Q: How can an antibody grip a surface where greasy side chains lie among charged ones, covering the former without depriving the latter of water or hydrogen-bond partners?

A: That is the problem posed by the bacterial UPF0235 protein UU76_C0008G0013. Every structure and binding outcome here comes from a prediction model, with nothing measured.

Q: The target sequence is: MRVTVFVKLKAKQEKIEKISDTELQVWLREQPVEGKANKELIKLLAKHLKVPQKNIEIISGKTSKHKILEIIM

The starting antibody Fv is: VH: QVQLQESGPGLVKPSQTLSLTCTVSGYSNIDYMDVNWIRQHPGKGLEWIGYIMALNLTNYNPSLKSRVTISRDTSKNQFSLKLSSVTAADTAVYYCARLMGPENYWGQGTLVTVSS VL: DVVMTQSPLSLPVTLGQPASISCRSSQSLLRSEGRNLLEWFQQRPGQSPRLLIYGASNRLSGVPDRFSGSGSGTDFTLKISRVEAEDVGVYYCYQYSGNLPTFGQGTKLEIK

Backbone model:
């Protein structure tokens, strides 16, 4: 499944909110060091979806706050 | 053992909403379960309708997207399929299935006939 | 959308002989880590589909070893080394890459 994720960094708390059928808003505490934030995004989603991290891939927008992820089941 | 069972009316009139449930047993918390809905027209192949996964993320076959809704009721251990504005072309056996690699479970299927 | 094309669509086979079913995808199903998002299902007459092969080549526990899957990327094959009467049914390849999972058209295996 491909999911659009809108990321906000430097948040006071980690949070996930569903915006639509295929869209999530995600808040991360991480700084805007992209590689680190992307790893934390994948960890957070894997935890909430109960899937292995290897089943989540950023396929577009690795350097953007608007990302497209592929979640493999 | 995880088991899936489809249920609902076998006959639906044209223009009405087809409504099916998939009851799950043997799974600890269906909030984290993904379920696919799949149908098979008489004498034809398998057609993927859509699915729901954790966080209630949903995805639908573009050919059906305007008419289909998939949802979850955790308190009843059930998933639901609704298909609006049906025609005779929606006559099929409907399956719910978990298709997660080796974790692969299908219901027995339920025939829905759309007829006047 | 990923189109799955199976061949043949009808496969009459003599008991004890091998059978081979081809599935071709319009896009690569191979992930960067080496996994192919391709499965093979069997549907016996009057039954729900059942999984035979996942990841293009991994036989599910309880599936007879006469079934094998091979291929990568866009070209995949299901083989039955010696067909038995219980193998009658329709075989589907299935991909779950991207947004729209799709099945092949099905291959009907019959004993001739």
């Amino acid at each position: 499944m491909r999911v659009t994720v809108f990321v906000k960094l430097k948040a006071k708390q980690e949070k996930i909110e569903k915006i639509s059928d295929t869209e999530l808003q995600v808040w991360l505490r991480e700084q805007p060091v992209e590689g680190k934030a992307n790893k934390e995004l994948i960890k957070l989603l894997a935890k909430h979806l109960k899937v292995p991290q290897k089943n989540i891939e950023i396929i577009s927008g690795k350097t953007s706050k608007h990302k497209i992820l592929e979640i493999i089941m | 053992q995880v088991q899936l069972q489809e249920s609902g009316p076998g006959l639906v009139k044209p223009s009405q909403t087809l409504s099916l449930t998939c009851t799950v047993s043997g799974y600890s918390n269906i909030d984290y379960m993904d379920v696919n809905w799949i149908r098979q027209h008489p004498g034809k192949g398998l057609e993927w309708i859509g699915y729901i996964m954790a966080l209630n993320l949903t995805n639908y076959n573009p050919s059906l997207k305007s008419r289909v809704t998939i949802s979850r009721d955790t308190s009843k251990n059930q998933f639901s399929l609704k298909l609006s504005s049906v025609t005779a072309a929606d006559t099929a056996v409907y399956y719910c299935a978990r298709l997660m690699g080796p974790e692969n479970y299908w219901g027995q299927g339920t025939l829905v006939t759309v007829s006047s | 959308d990923v189109v799955m094309t199976q061949s043949p669509l009808s496969l009459p086979v003599t008991l004890g002989q091998p059978a081979s079913i081809s599935c071709r995808s319009s896009q690569s199903l191979l992930r960067s880590e080496g996994r192919n998002l391709l499965e093979w299902f069997q549907q016996r007459p009057g039954q729900s589909p059942r999984l035979l092969i996942y990841g293009a080549s991994n036989r599910l526990s309880g599936v007879p070893d006469r079934f094998s899957g091979s291929g990568s990327g866009t070209d995949f094959t299901l083989k039955i080394s010696r067909v038995e009467a219980e193998d009658v049914g329709v075989y589907y390849c299935y991909q779950y890459s991207g947004n729209l999972p799709t099945f092949g058209q099905g291959t009907k295996l019959e004993i001739k």

How are the chains told apart?

A: H: and L: mark the antibody's heavy and light chains, each numbered sequentially. Unprefixed residues, such as H48 and L49, belong to the target. Each trial is compared with the reference, the best design so far.

Q: What comes of R to Y at position L:31 with G to L at position L:98?

A: The pair scores below the reference. L:Y31 still touches I72, but a hydrogen bond to E57 replaces the salt bridge. L:L98 loses glycine's backbone hydrogen bond to E70, and neighboring L:N99 loses its bond to R2. Either replacement could be responsible.

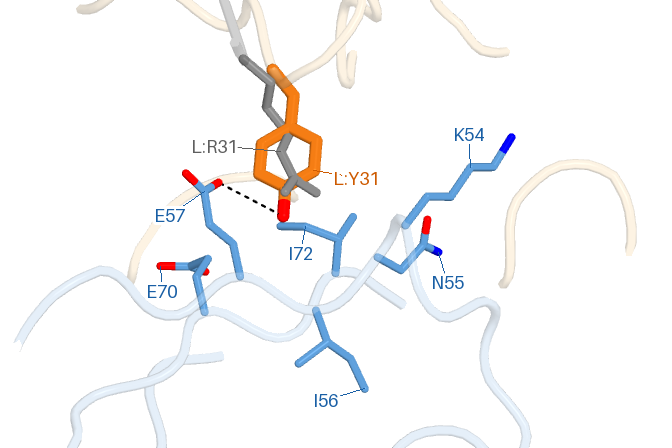
R to Y at position L:31 near E57 and I72, with the old side chain gray, the new one orange and target residues blue. Throughout, dashed lines are the polar contacts of just the one model drawn; the text follows the consensus of the predictions, so the two can differ.

Q: And A to Y at position H:54?

A: It is predicted to diminish binding. Tyrosine adds H48 to alanine's contact with L49, but H:L55 loses both L24 and L49. The ring probably crowds its neighbor off that hydrophobic patch.

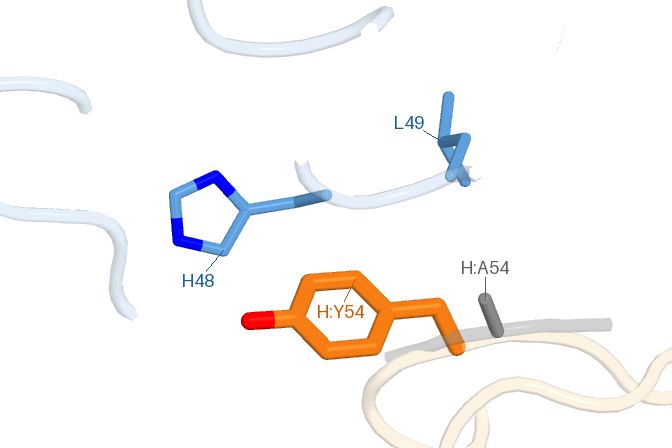
A to Y at position H:54, beside H48 and L49.

Q: How about N to D at position H:56 with L to Y at position H:57?

A: This scores far below the reference. H:D56 loses the backbone hydrogen bond to K18. Leucine at H:57 lies against M1, V3, T22 and L24; tyrosine gives up V3 and T22 and reaches K18, H48 and L49. H:T58 also loses its backbone bond to D21, suggesting that the loop shifts.

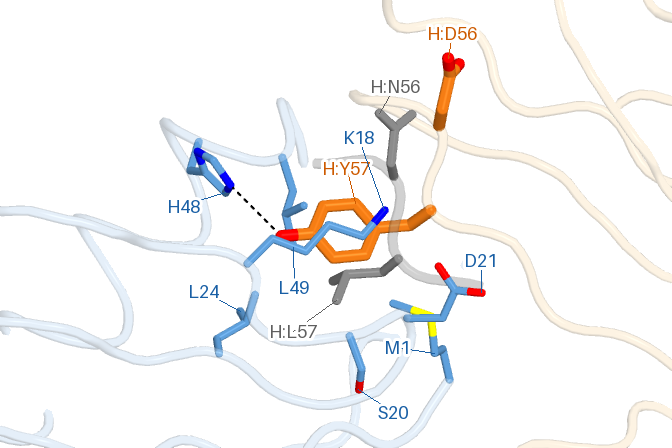
The H:56 aspartate and H:57 tyrosine, with K18, D21, L24 and H48.

Q: What about A to W at position H:54 and T to F at position H:58?

A: Much weaker binding is predicted. Tryptophan reaches I16, L45 and H48, yet H:L55 again loses L24 and L49. H:F58 keeps the backbone bond to D21 but has no hydroxyl for threonine's second bond. The new contacts apparently cannot repay those losses.

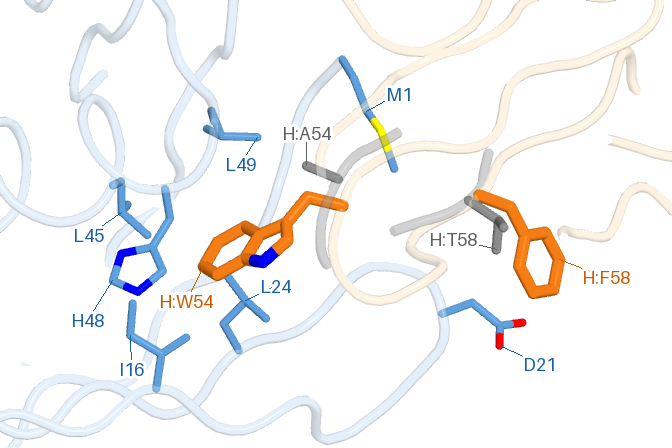
The H:54 tryptophan and H:58 phenylalanine, with D21, L45, H48 and L49.

Q: Suppose we take L to I at position H:55 and T to N at position H:58?

A: The variant underperforms in silico. Isoleucine retains L24 and L49, while asparagine keeps only the backbone bond to D21, and H:L57 loses T22. The missing threonine bond is a plausible cause, though isoleucine's different branching may matter too.

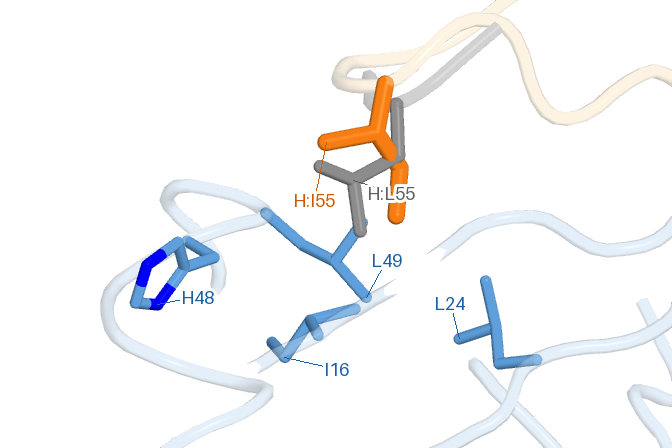
L to I at position H:55, near L24 and L49.

Q: What follows from L to G at position H:55 with L to Y at position H:57?

A: The design scores far lower. The model cannot place it reliably, so its contacts are unknown. Both original leucines cover L24, and removing one while enlarging the other may ruin that fit.

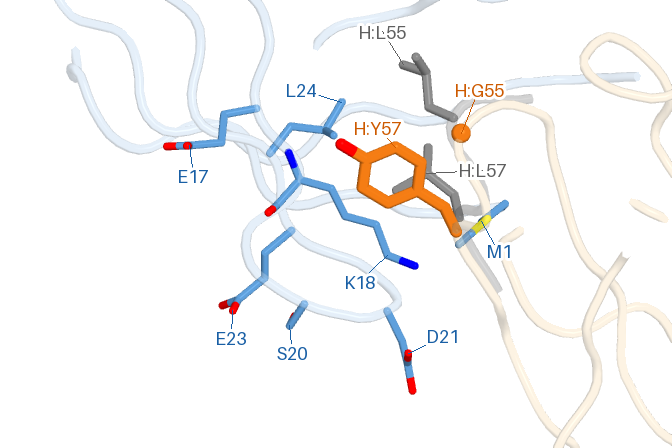
The H:55 glycine and H:57 tyrosine, overlaid on the earlier pose near K18 and L24.

Q: And M to A at position H:53 with N to D at position H:56?

A: Predicted binding is about unchanged. Alanine keeps M73 but gives up M1, L49 and I71, and aspartate preserves the backbone bond to K18. Either both are tolerated or their effects cancel. The starting design remains the reference.

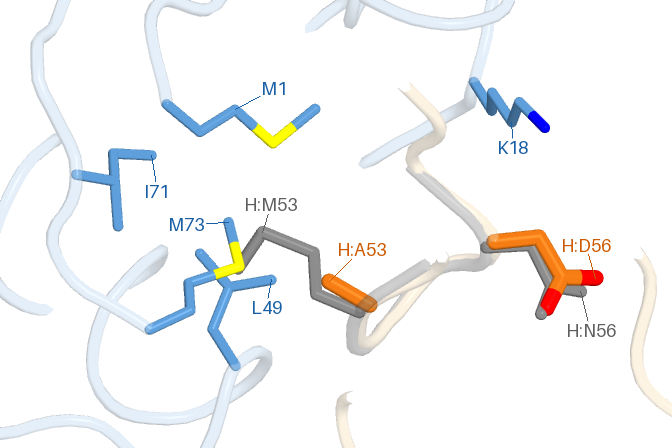
The H:53 alanine and H:56 aspartate, with M1, K18 and M73.

Q: How do R to F at position L:31 and S to L at position L:97 fare?

A: They outperform the reference in silico, and both carry forward. Phenylalanine gives up the E57 salt bridge but lies against N55, E57, E70 and I72. L:97 only grazes E70 before and after. The ring's broad packing is the likelier explanation, though the pairing leaves that unproven.

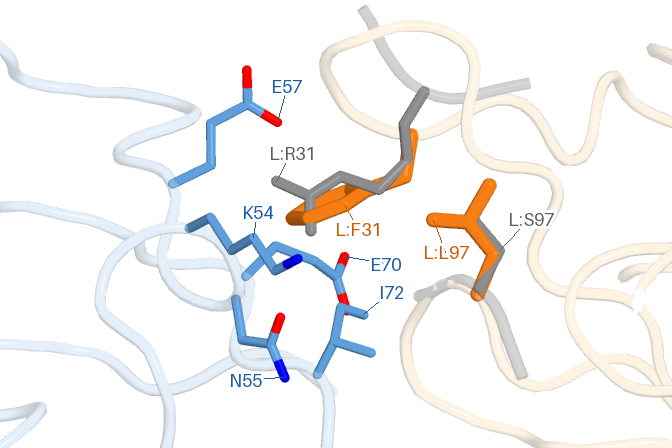
The L:31 phenylalanine and L:97 leucine, with N55, E57, E70 and I72.

Q: What about D to N at position H:34 with L to R at position H:57?

A: The pair is predicted to bind far more weakly. No dependable complex emerges. In the reference, H:D34 touches M73 and H:L57 touches V3, T22 and L24. Burying arginine's charge in that largely nonpolar spot would probably be costly.

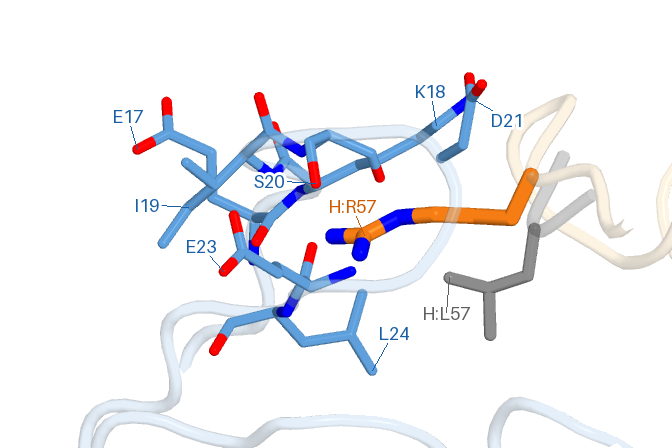
L to R at position H:57, superimposed on the earlier pose near K18, D21 and L24.

Q: And F to D at position L:31 with L to K at position L:37?

A: These are predicted to diminish binding sharply. Aspartate makes no lasting contact, perhaps repelled by E57 and E70, and lysine only brushes I72, which both old side chains cover. Hydrogen bonds from L:R35 to K54 and N55, and from L:G98 to E70, also disappear.

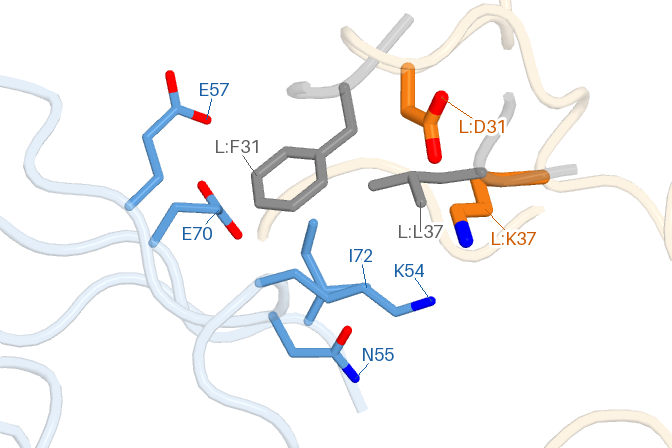
The L:31 aspartate and L:37 lysine, with E57, E70 and I72.

Q: What happens with L to I at position H:57 and R to Y at position L:35?

A: The result scores well below the reference, a large drop. Isoleucine holds V3 and L24 but loses T22, and H:L55 loses L24. Tyrosine finds no steady partner, whereas arginine hydrogen-bonds to N55 and the K54 backbone. Both ends of the interface lose contacts, so neither replacement takes sole blame.

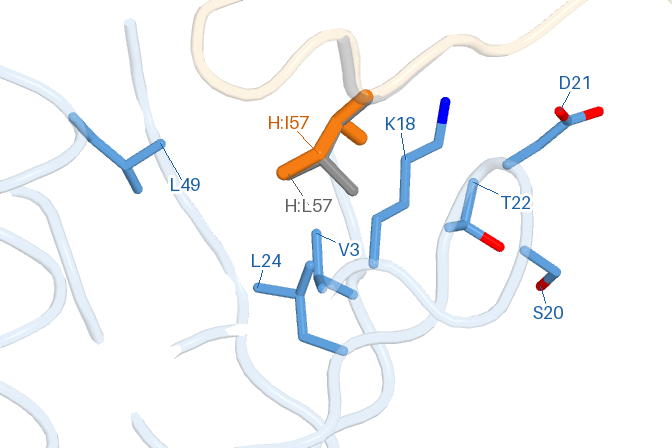
L to I at position H:57, near V3, T22 and L24.

Q: How about N to D at position H:56 with F to R at position L:31?

A: Together they underperform in silico. Aspartate keeps the K18 bond. Arginine forms salt bridges with E57 and E70 but loses the ring's N55 contact, and L:R35 loses its bond to K54. Exposed salt bridges compete with water and may be worth less here than aromatic packing.

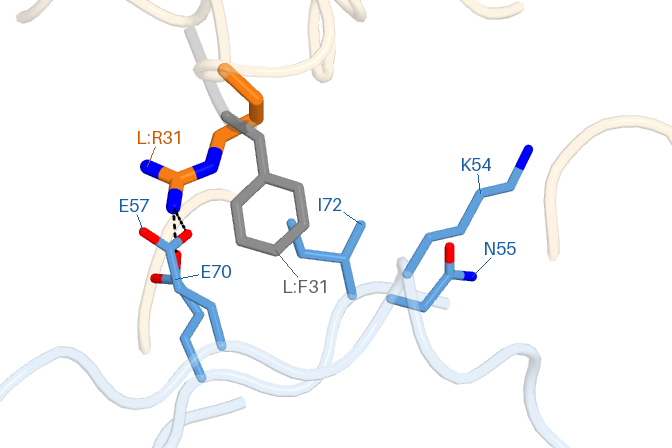
F to R at position L:31, near N55, E57 and E70.

Q: What of V to W at position H:35 and L to S at position L:100?

A: The pair is predicted to boost binding and joins the reference. Neither position steadily touches the target, before or after. Elsewhere, L:E33 gains K54, while H:D34 loses M73 and H:M53 loses L49. These contacts do not explain the gain; an indirect effect on loop shape is possible.

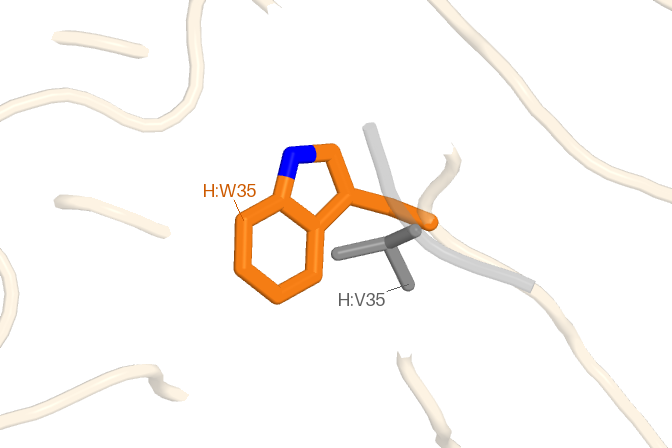
V to W at position H:35, with no target residue close enough to draw.

Q: And M to A at position H:53 by itself?

A: This scores above the reference and is kept. Alanine retains M73 while shedding M1, and H:L57 loses V3. Lost contacts offer no direct explanation, but methionine may cost more in crowding or flexibility than it returns. The earlier neutral pairing could mean that H:D56 carries a penalty, although the background differs.

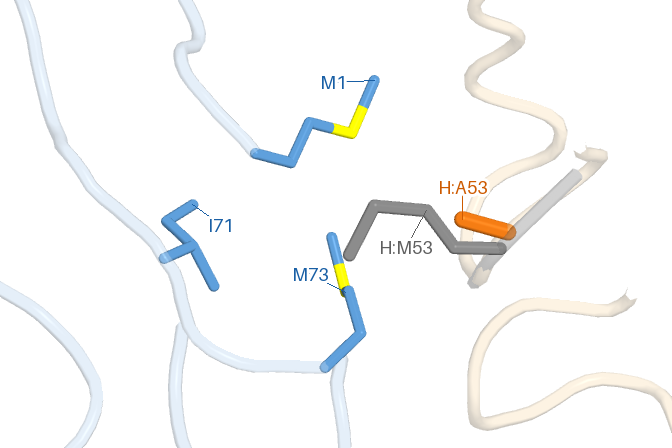
M to A at position H:53, near M1, I71 and M73.

Q: What about A to R at position H:53 with T to K at position H:58?

A: The variant is predicted to bind more weakly. Arginine regains M1 but brings charge against two methionines. Lysine keeps only the backbone bond to D21 and puts a positive charge near K18. Either mismatch could contribute.

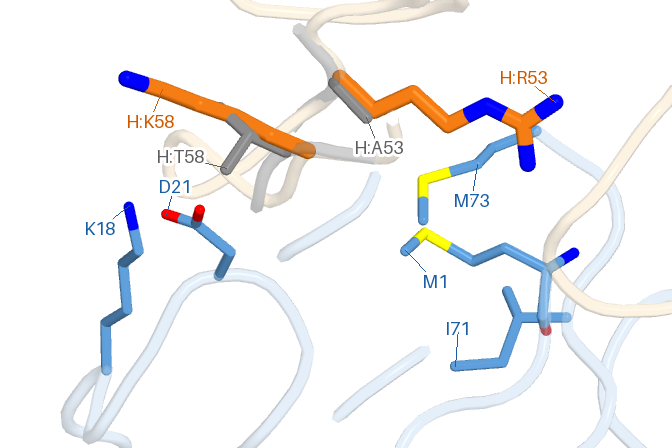
The H:53 arginine and H:58 lysine, with M1, K18, D21 and M73.

Q: And Y to F at both positions H:32 and H:60?

A: The design scores about level with the reference, which stays. H:F32 still rests on L49 and K50, and H:F60, like the tyrosine, hardly reaches D21. Neither hydroxyl appears important.

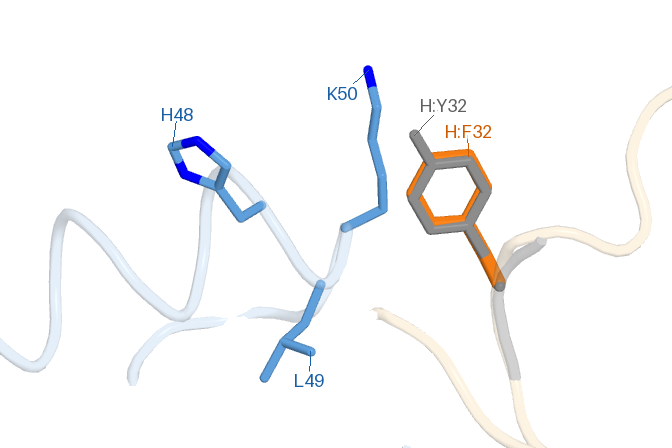
Y to F at position H:32, beside H48, L49 and K50.

Q: How do A to K at position H:54 and L to E at position H:55 do?

A: They underperform badly in silico. The binding arrangement is too uncertain to read. The old residues cover L49 and, for H:55, L24, where charged groups would probably lose water without gaining partners.

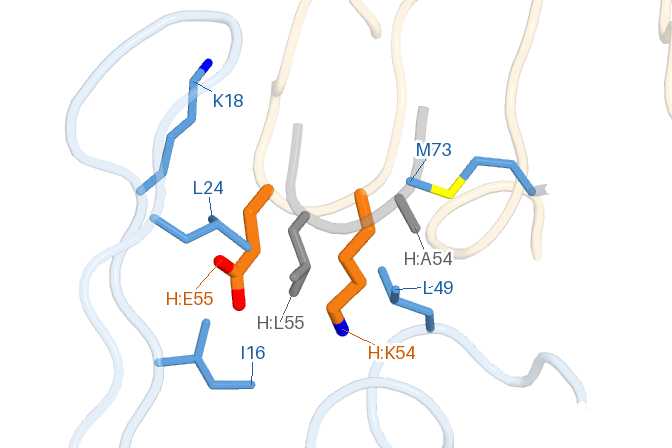
The H:54 lysine and H:55 glutamate, placed on the earlier pose near L24 and L49.

Q: What about L to W at position H:55 with L to A at position L:97?

A: A large loss of binding is predicted. Tryptophan adds I16, L45 and H48 to leucine's contacts, but H:A54 loses L49. L:A97 gains a backbone bond to R2, while L:G98 and L:N99 lose their bonds to E70 and R2. Disturbing both loops may outweigh the extra packing.

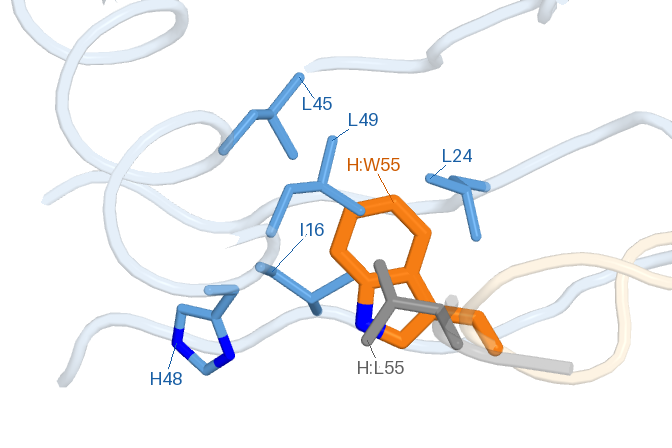
L to W at position H:55, among I16, L24, L45, H48 and L49.

Q: Which design is best overall?

A: The one carrying H:W35, H:A53, L:F31, L:L97 and L:S100. It scores far above the start, with a confidently modelled interface.

Its sequence is: VH: QVQLQESGPGLVKPSQTLSLTCTVSGYSNIDYMDWNWIRQHPGKGLEWIGYIAALNLTNYNPSLKSRVTISRDTSKNQFSLKLSSVTAADTAVYYCARLMGPENYWGQGTLVTVSS VL: DVVMTQSPLSLPVTLGQPASISCRSSQSLLFSEGRNLLEWFQQRPGQSPRLLIYGASNRLSGVPDRFSGSGSGTDFTLKISRVEAEDVGVYYCYQYLGNSPTFGQGTKLEIK

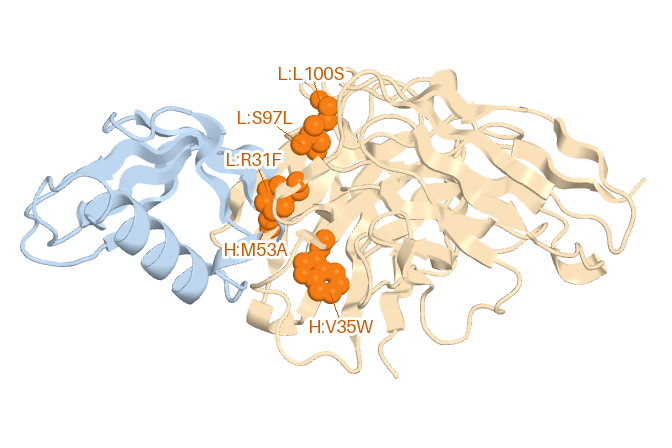
The final complex, with the target pale blue, the binder pale orange and side chains that differ from the start as orange spheres.

Q: So what does this target want from a binder?

A: The predictions favor leucines at H:55 and H:57 over the patch around L24 and L49, with small alanines at H:53 and H:54 and an aromatic ring at H:32. On the light chain, they favor L:F31 and L:L37 around I72. Hydrogen bonds frame this packing: H:N56 to K18, H:T58 to D21, L:R35 to K54 and N55, L:G98 to E70 and L:N99 to R2. H:W35 and L:S100 are favored as a pair, without direct contact.

Most of these preferences rest on paired replacements, so individual roles are inferred. The predictions argue against large rings or charges at H:54, H:55 and H:57, charge at L:31, and giving up the threonine at H:58. Extra contacts tend to disappoint when they cost neighboring residues their own.